Interviewer: The binder covers a mostly helical surface of a DUF86 domain-containing protein from Bifidobacterium, where nonpolar side chains lie beside polar loops.

The target sequence is: MSRGEKDAVHLAAMLRYLNLASSFIGEMTFDEFSDESHVQTQFAVAMAIAQVGEHVKGLSREFRSDESSVDWREIAGTRDWLVHKYDEVDLRILYGSVVNDTPALVELIESLLEEDSVDFGPVAKLDDITTPLPSEEN

The starting design, a 67-residue minibinder, is: SLAEEYRAALEELLQPFADWFAGEPEALREIVRELFEDLAAAGDDDKALNEAFKTFFRKLKEYRESQ

Modelled complex:
């Protein structure tokens, strides 16, 4: 799979998990989301965002560099949060990242995926900048 | 149904979850194992499912405070 095709696979997965996170919250206010009767939903949202973070790690460095408006590093770190820092998690930050930040990220990803394979041609041309396929020797 | 769709999405998210803890200390892995046991026992009982996650996060907090 080419680098551009790998990026597209990761972007499609990210889109799916972002939409899941939004769906889990639905129309909940923060007070509803943070209530102890919704811990299952808090977990589901956190896991969905963690999956987005795992797919960010799979994106090419060229792609992430080109989309510098997104703080990819912050998104990628969510798994460590669940394992090591859950009691320090600010549920308001988690809620806000979904409610406030996800719509813009979804729109960006949708526009990138709506570009045909021709538009991923520039991503394939980025292979000319010397980054080999991850699984191949150089 | 909507509830079934929600549950299916949650189960999908849980599949990679145990693997995330594979390199962690035994005590932490046991906490994760207990979560999965509690989820299995809860079945379709939404209240029991929520209690399973509450117990899980409480144990994580206690574990971390003991470190």
């Amino acid at each position: 799979m080419s680098r551009g095709e790998k990026d597209a696979v990761h972007l499609a997965a990210m889109l799916r998990y972002l939409n899941l996170a939004s769906s889990f919250i639905g129309e909940m206010t923060f007070d509803e989301f943070s209530d102890e009767s919704h811990v299952q939903t808090q977990f589901a949202v956190a896991m969905a965002i963690a999956q987005v973070g795992e797919h960010v790690k799979g994106l090419s460095r060229e792609f992430r560099s080109d989309e510098s408006s997104v703080d990819w590093r912050e998104i990628a770190g969510t798994r460590d949060w669940l394992v090591h820092k859950y009691d320090e998690v600010d549920l308001r930050i988690l809620y806000g990242s979904v409610v406030n930040d996800t719509p813009a990220l979804v729109e960006l990803i949708e526009s990138l995926l709506e570009e045909d394979s021709v538009d991923f041609g520039p991503v394939a041309k980025l292979d000319d900048i010397t980054t080999p396929l991850p699984s191949e020797e150089n | 149904s909507l509830a079934e769709e929600y549950r299916a999405a949650l189960e999908e998210l849980l599949q990679p979850f145990a693997d995330w803890f594979a390199g962690e200390p035994e005590a932490l892995r046991e906490i994760v194992r207990e979560l999965f046991e509690d989820l299995a026992a809860a079945g379709d009982d939404d209240k029991a499912l929520n209690e399973a996650f509450k117990t899980f996060f409480r144990k994580l907090k206690e574990y971390r405070e003991s470190q």

How do they meet?

Designer: The binder's first helix lies across target Phe24, Phe43 and Met47, while its third covers Val39, Gln40 and nearby loops. All structures and binding changes here are computed predictions, with no measurement to confirm them. Each variant is built on the best design so far, the reference, and compared with it. Mutations are always in the binder.

Interviewer: What happens with Phe21→Leu, Asn50→His and Lys54→Ala?

Designer: Phe21 touches target Val83, Asn50 hydrogen-bonds to the target backbone at Glu36, Ser37, Val39 and Gln40, and Lys54 forms a salt bridge with Glu36. The variant ranks far worse. It has no reliable placement on the target, and the three mutations cannot be separated here.

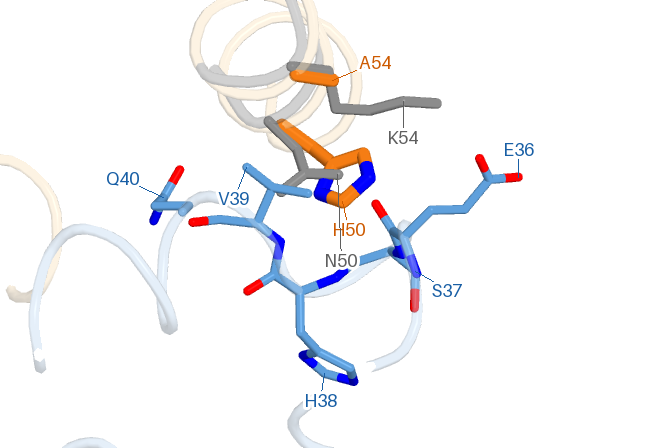
Asn50→His and Lys54→Ala are laid onto the reference pose near target Glu36 to Gln40, with old side chains gray, new ones orange and target residues blue. The close-ups each come from a single predicted structure, whose polar contacts are dashed; the description keeps to bonds found in a majority of the models.

Interviewer: And Leu13→Met, Glu24→Gln and Arg64→Lys?

Designer: Leu13 sits among target Tyr17, Phe24, Ala44, Met47 and Ala48. Glu24, in a binder loop, grazes target Val83, and Arg64 pairs with target Asp87. Predicted binding is greatly reduced, leaving a pose too uncertain to explain why.

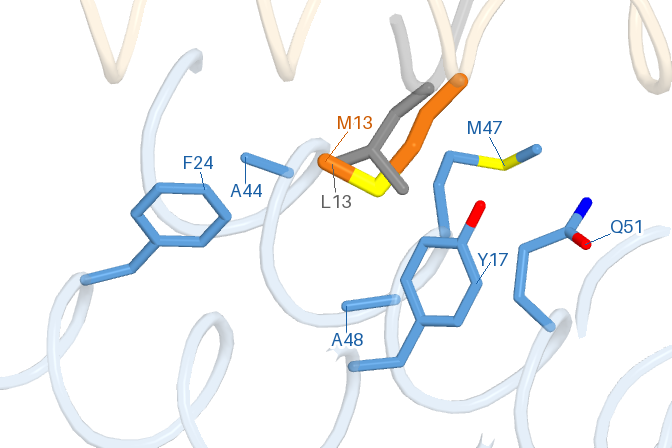
Leu13→Met is shown among target Tyr17, Phe24 and Met47.

Interviewer: What about Glu12→Lys, Phe57→Trp and Leu60→Tyr?

Designer: Glu12 forms a salt bridge with target Arg16, Phe57 rests against target Val39, Phe43 and Tyr86, and Leu60 brushes target Leu82 and Tyr86. This ranks much lower, with no dependable pose. Charge repulsion and crowding by larger rings are both possible causes.

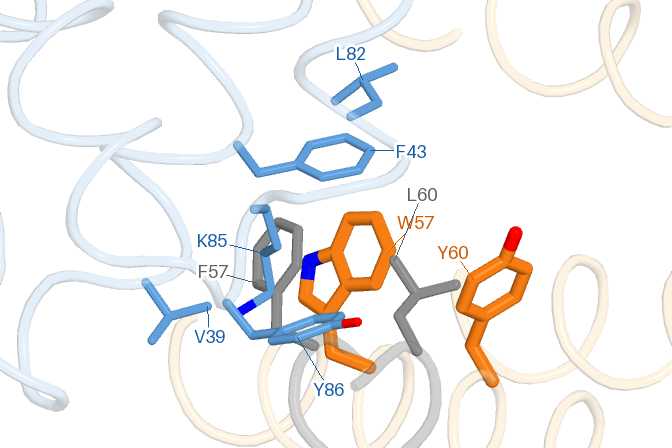
Phe57→Trp and Leu60→Tyr appear beside target Phe43, Leu82 and Tyr86.

Interviewer: How do Leu13→Glu, Leu60→Glu and Arg64→Lys fare?

Designer: Leu13 occupies the nonpolar patch around target Met47, while Leu60 and Arg64 lie near target Tyr86 and Asp87. The variant ranks far worse and cannot be placed confidently. Burying a charge at position 13 may be costly, though that mutation is not isolated.

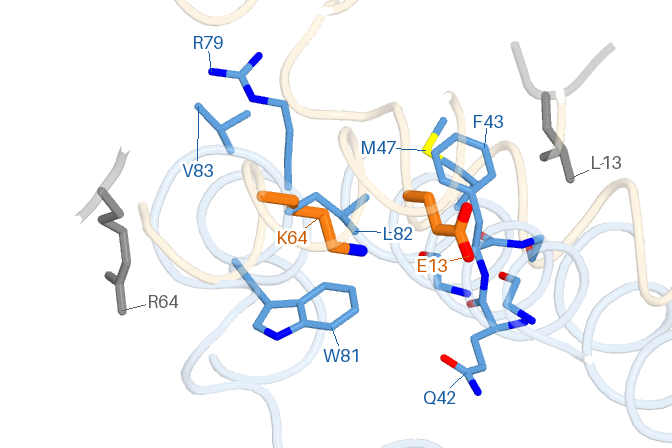
Leu13→Glu and Arg64→Lys are laid onto the reference pose, with target Phe43, Met47 and Val83.

Interviewer: What of Leu28→Gly, Asn50→Leu and Phe53→Leu?

Designer: Leu28, in the second helix, has no lasting target contact. Asn50 bonds to the target backbone, and Phe53 covers target Val39, Gln40 and Phe43. Predicted binding is sharply reduced, and the pose is unresolved. Leucine cannot make asparagine's side-chain hydrogen bonds, and glycine may loosen the fold.

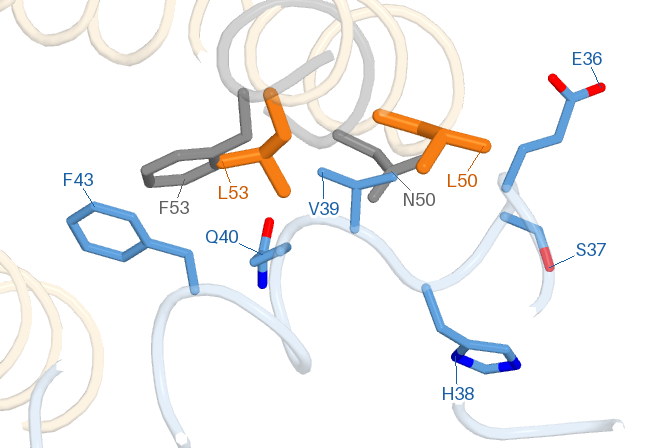
Asn50→Leu and Phe53→Leu are laid onto the reference pose near target Val39, Gln40 and Phe43.

Interviewer: And Asn50→His alone?

Designer: Asn50 holds the target backbone where a loop enters a helix. This single mutation ranks far lower, again without a trustworthy pose, so it could account for the first variant's result. Asparagine's compact amide both donates and accepts hydrogen bonds, probably in a geometry that histidine cannot match.

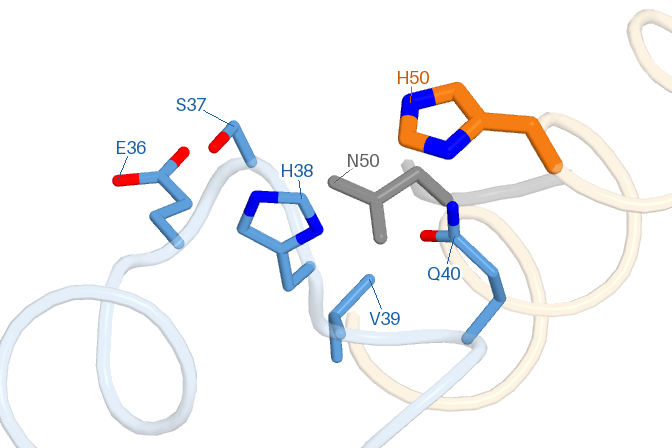
Asn50→His is shown beside target Glu36 to Gln40.

Interviewer: What does Asp46→Thr do?

Designer: Asp46, in the third helix, only skims target Gln40. Predicted binding is essentially unchanged. Threonine makes the same marginal contact, suggesting little depends on it.

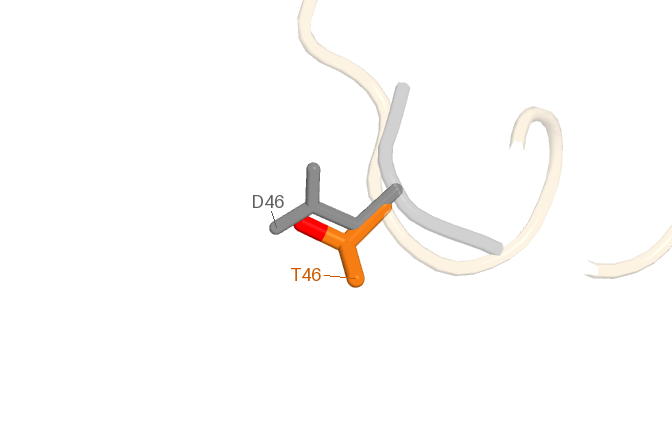
Asp46→Thr is shown with no target residue close enough to draw.

Interviewer: And Leu13→Met by itself?

Designer: Leu13 fills the patch between target Tyr17, Phe24 and Met47. The variant ranks about the same, so the starting design remains the reference. Methionine keeps leucine's partners except target Ala44, and seems an adequate nonpolar substitute.

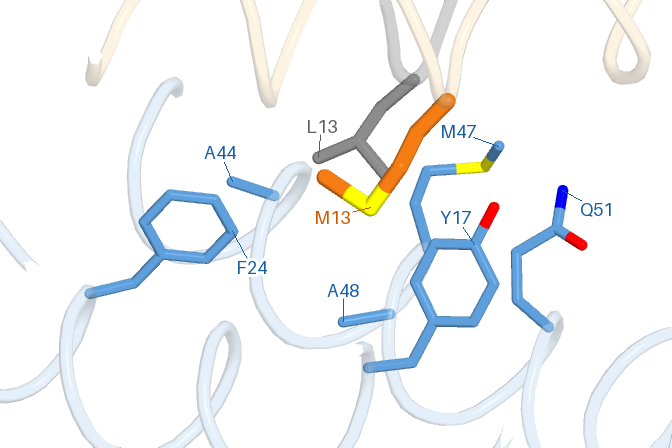
Leu13→Met appears with target Tyr17, Phe24, Ala44 and Met47.

Interviewer: What about Pro16→Thr?

Designer: Pro16, within the first helix, lightly touches target Gln51. The variant ranks better and becomes the reference. Thr16 rests on target Met47, and binder Trp20 gains target Glu54 and Val83, although binder Tyr6 loses its hydrogen bond to target Thr41. Replacing proline restores a backbone hydrogen-bond donor, which may let the helix settle differently.

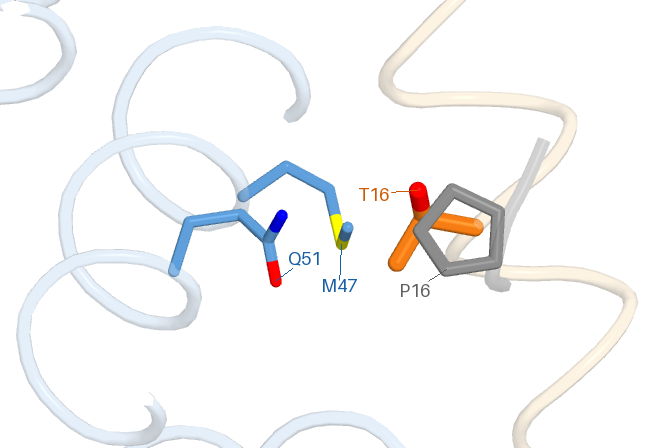
Pro16→Thr is shown beside target Met47 and Gln51.

Interviewer: How about Leu13→Ile, Asn50→Ser and Lys54→Val?

Designer: Leu13 contacts target Tyr17, Phe24 and Met47, while Asn50 and Lys54 engage the stretch around target Glu36. This ranks far worse, with no reliable pose. Serine may be too short to reproduce asparagine's bonds, but the other mutations could contribute.

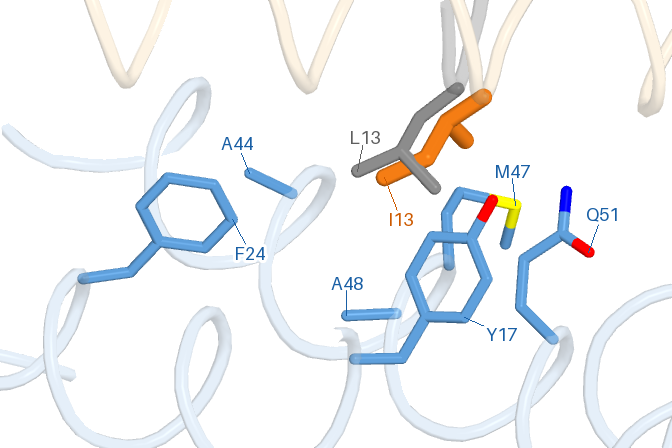
Leu13→Ile appears among target Tyr17, Phe24 and Met47.

Interviewer: What happens with Ala9→Phe?

Designer: Ala9, in the first helix, touches target Leu20. The modelled interface deteriorates. The new ring reaches target Tyr17, Leu20, Phe24, Ala44, Met47 and Ala48, but binder Leu13 loses Tyr17 and Phe24, and binder Leu14 loses target Phe43. With these neighbours, the ring apparently displaces existing packing.

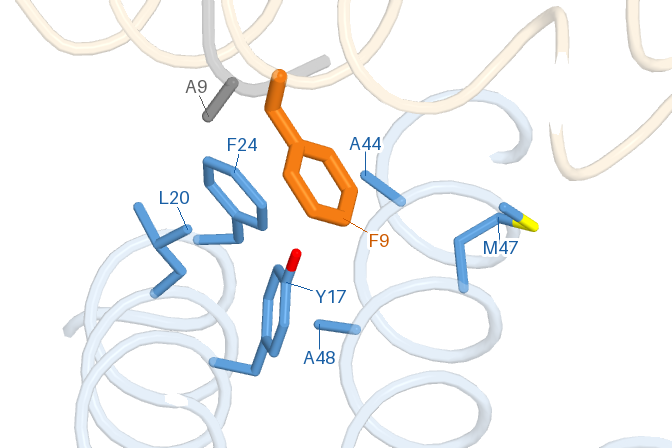
Ala9→Phe is shown among target Tyr17, Leu20, Phe24 and Met47.

Interviewer: And Leu10→Val, Leu13→Ala and Phe57→Tyr?

Designer: Leu10 lies against target Gln40, Phe43 and Ala44, Leu13 against the adjoining nonpolar patch, and Phe57 against target Val39 and Phe43. Predicted binding is greatly reduced. Val10 hardly reaches the target and Ala13 keeps only Met47, while Tyr57 adds target Tyr86. Shrinking both leucines probably leaves the first helix underpacked.

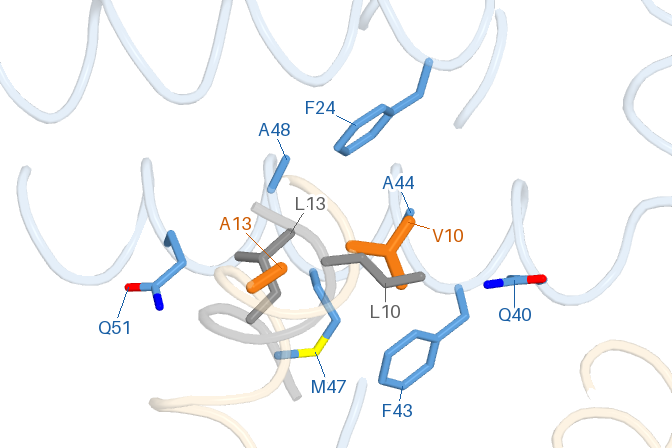
Leu13→Ala and Leu10→Val appear near target Phe43, Ala44 and Met47.

Interviewer: What of Leu10→Val, Glu12→Asn and Leu13→Ile?

Designer: Both leucines cover the nonpolar face, and Glu12 bonds to target Arg16 and Tyr17. The variant ranks much lower. Val10 loses steady contact, Asn12 merely grazes Tyr17, and Ile13 retains target Phe24 and Met47. Thinner packing and the lost salt bridge may both matter.

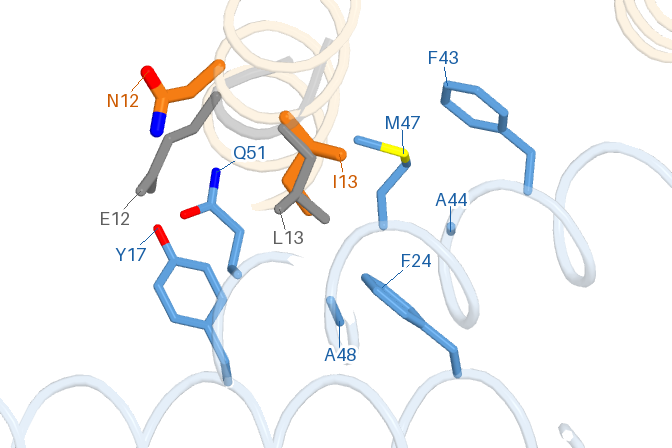
Leu13→Ile and Glu12→Asn are shown with target Tyr17, Phe24 and Met47.

Interviewer: How do Leu2→Asn, Leu10→Val and Leu49→Arg fare?

Designer: Leu2 has no stable target contact, Leu10 covers target Gln40, Phe43 and Ala44, and Leu49 just reaches Gln40. Predicted binding is improved, making this the reference. Arg49 hydrogen-bonds to Gln40, Asn2 stays free, and Val10 touches only lightly. Binder Tyr6 also regains its bond to target Thr41. Arginine's long polar side chain plausibly helps, but no mutation can be credited alone.

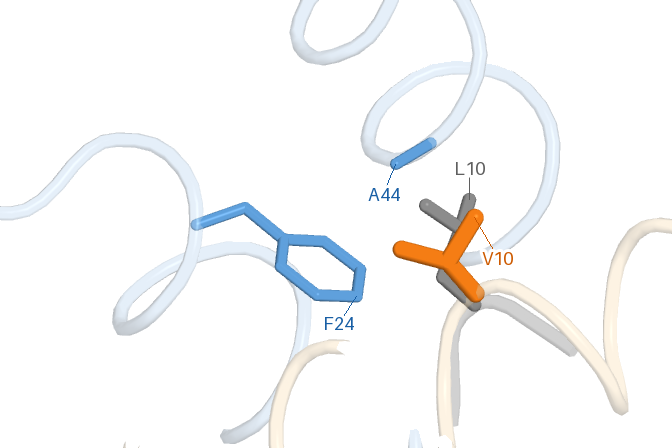
Leu10→Val appears near target Phe24 and Ala44, with the old binder laid onto the new pose.

Interviewer: And Arg64→Lys alone?

Designer: Arg64 forms salt bridges with target Asp87 and Glu88. The ranking is about level, and arginine stays. Lysine keeps the Asp87 bridge and bonds to the backbone of target His84, so either positive residue seems acceptable.

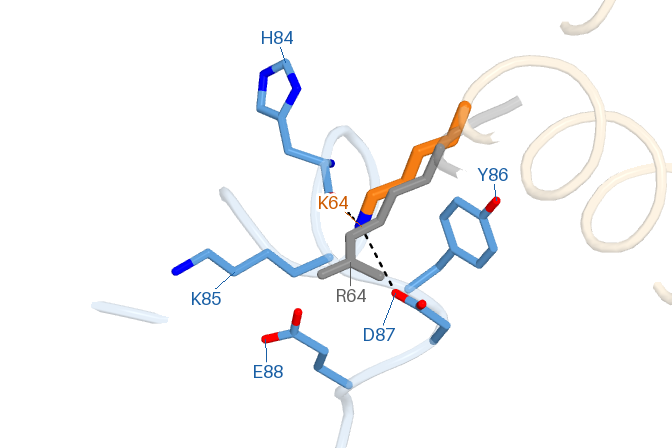
Arg64→Lys is shown beside target His84 to Glu88.

Interviewer: What does Lys54→Val do?

Designer: Lys54 pairs with target Glu36 and leans on target Val39. Predicted binding is practically unchanged, and the reference stands. Valine keeps only the Val39 contact, suggesting that the salt bridge is dispensable.

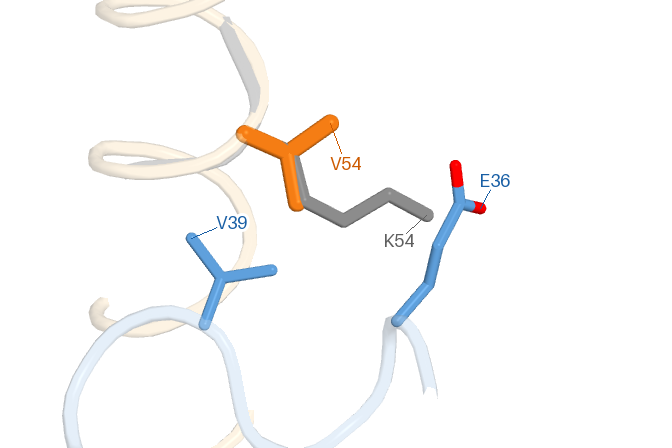
Lys54→Val appears beside target Glu36 and Val39.

Interviewer: What about Tyr6→Met, Ala9→Phe and Glu11→Asp?

Designer: Tyr6 touches target Phe24 and bonds to Thr41, Ala9 meets target Leu20 and Phe24, and Glu11 has no steady target partner. The modelled interface improves, and this becomes the reference. Met6 lies along target Phe24, Gln40, Thr41 and Ala44, while Phe9 fills the same patch as before. Binder Leu13 now contacts target Met47 and Gln51, and binder Val10 gains packing against target Phe43 and Ala44. Since Phe9 ranks worse in the earlier setting, flexible Met6 or smaller Val10 may make room for it, though neither effect is isolated.

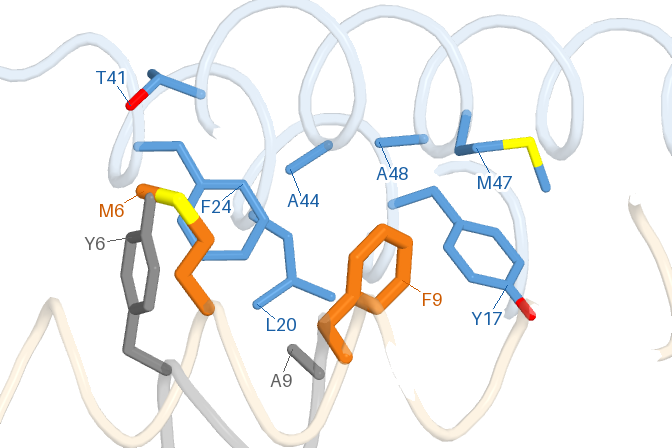
Ala9→Phe and Tyr6→Met are shown among target Tyr17, Phe24, Thr41 and Ala44.

Interviewer: And Glu5→Asp, Leu13→Pro and Thr16→Leu?

Designer: Glu5 rests on target Leu20, Leu13 on target Met47 and Gln51, and Thr16 brushes Gln51. The variant ranks far worse. Asp5 loses Leu20, Pro13 keeps only Met47, and Leu16 adds no contact. Proline may distort the first helix, although the other mutations could share responsibility.

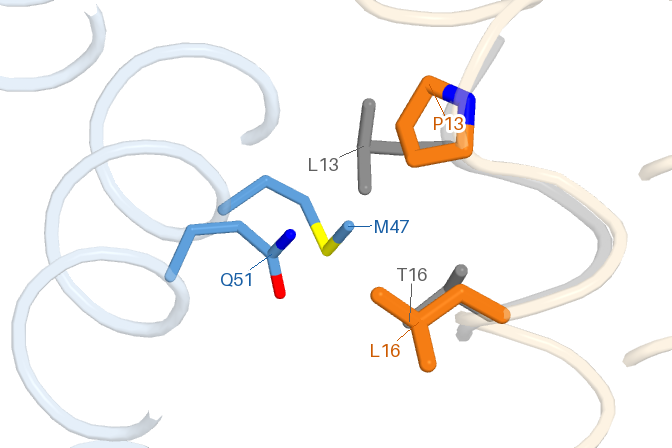
Leu13→Pro and Thr16→Leu appear beside target Met47 and Gln51.

Interviewer: Which design ranks highest overall?

Designer: The one carrying Leu2→Asn, Tyr6→Met, Ala9→Phe, Leu10→Val, Glu11→Asp, Pro16→Thr and Leu49→Arg. It ranks far better than the start, and its interface is confidently predicted.

Its sequence is: SNAEEMRAFVDELLQTFADWFAGEPEALREIVRELFEDLAAAGDDDKARNEAFKTFFRKLKEYRESQ

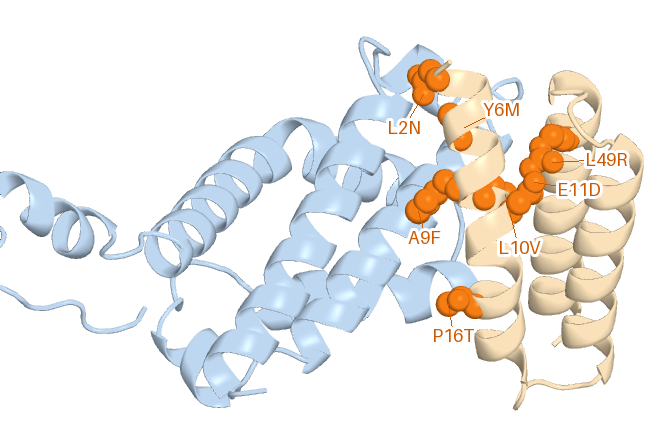
The whole final complex shows the target in pale blue and the binder in pale orange, with side chains that differ from the start as orange spheres.

Interviewer: What does this target want from a binder?

Designer: The predictions favor asparagine at binder position 50, bonding to the target backbone from Glu36 to Gln40. Nearby, the best design keeps aromatic Phe53 and Phe57 over target Val39 and Phe43, and offers Arg49 to Gln40.

Along the first helix, they favor nonpolar side chains whose sizes fit together: Met6, Phe9, Val10 and Leu13 across target Phe24, Ala44 and Met47. Binder Phe17, Trp20 and Phe21 extend that cover toward target Val83, and binder Glu12 pairs with target Arg16, though none is varied alone. Threonine is preferred to proline at binder position 16, while positions 46, 54 and 64 tolerate the single substitutions tried.

The predictions argue against replacing Asn50 or adding a large ring without regard to its neighbours. Less certainly, because those mutations come in groups, they also disfavor a charged, very small or helix-breaking residue at binder position 13.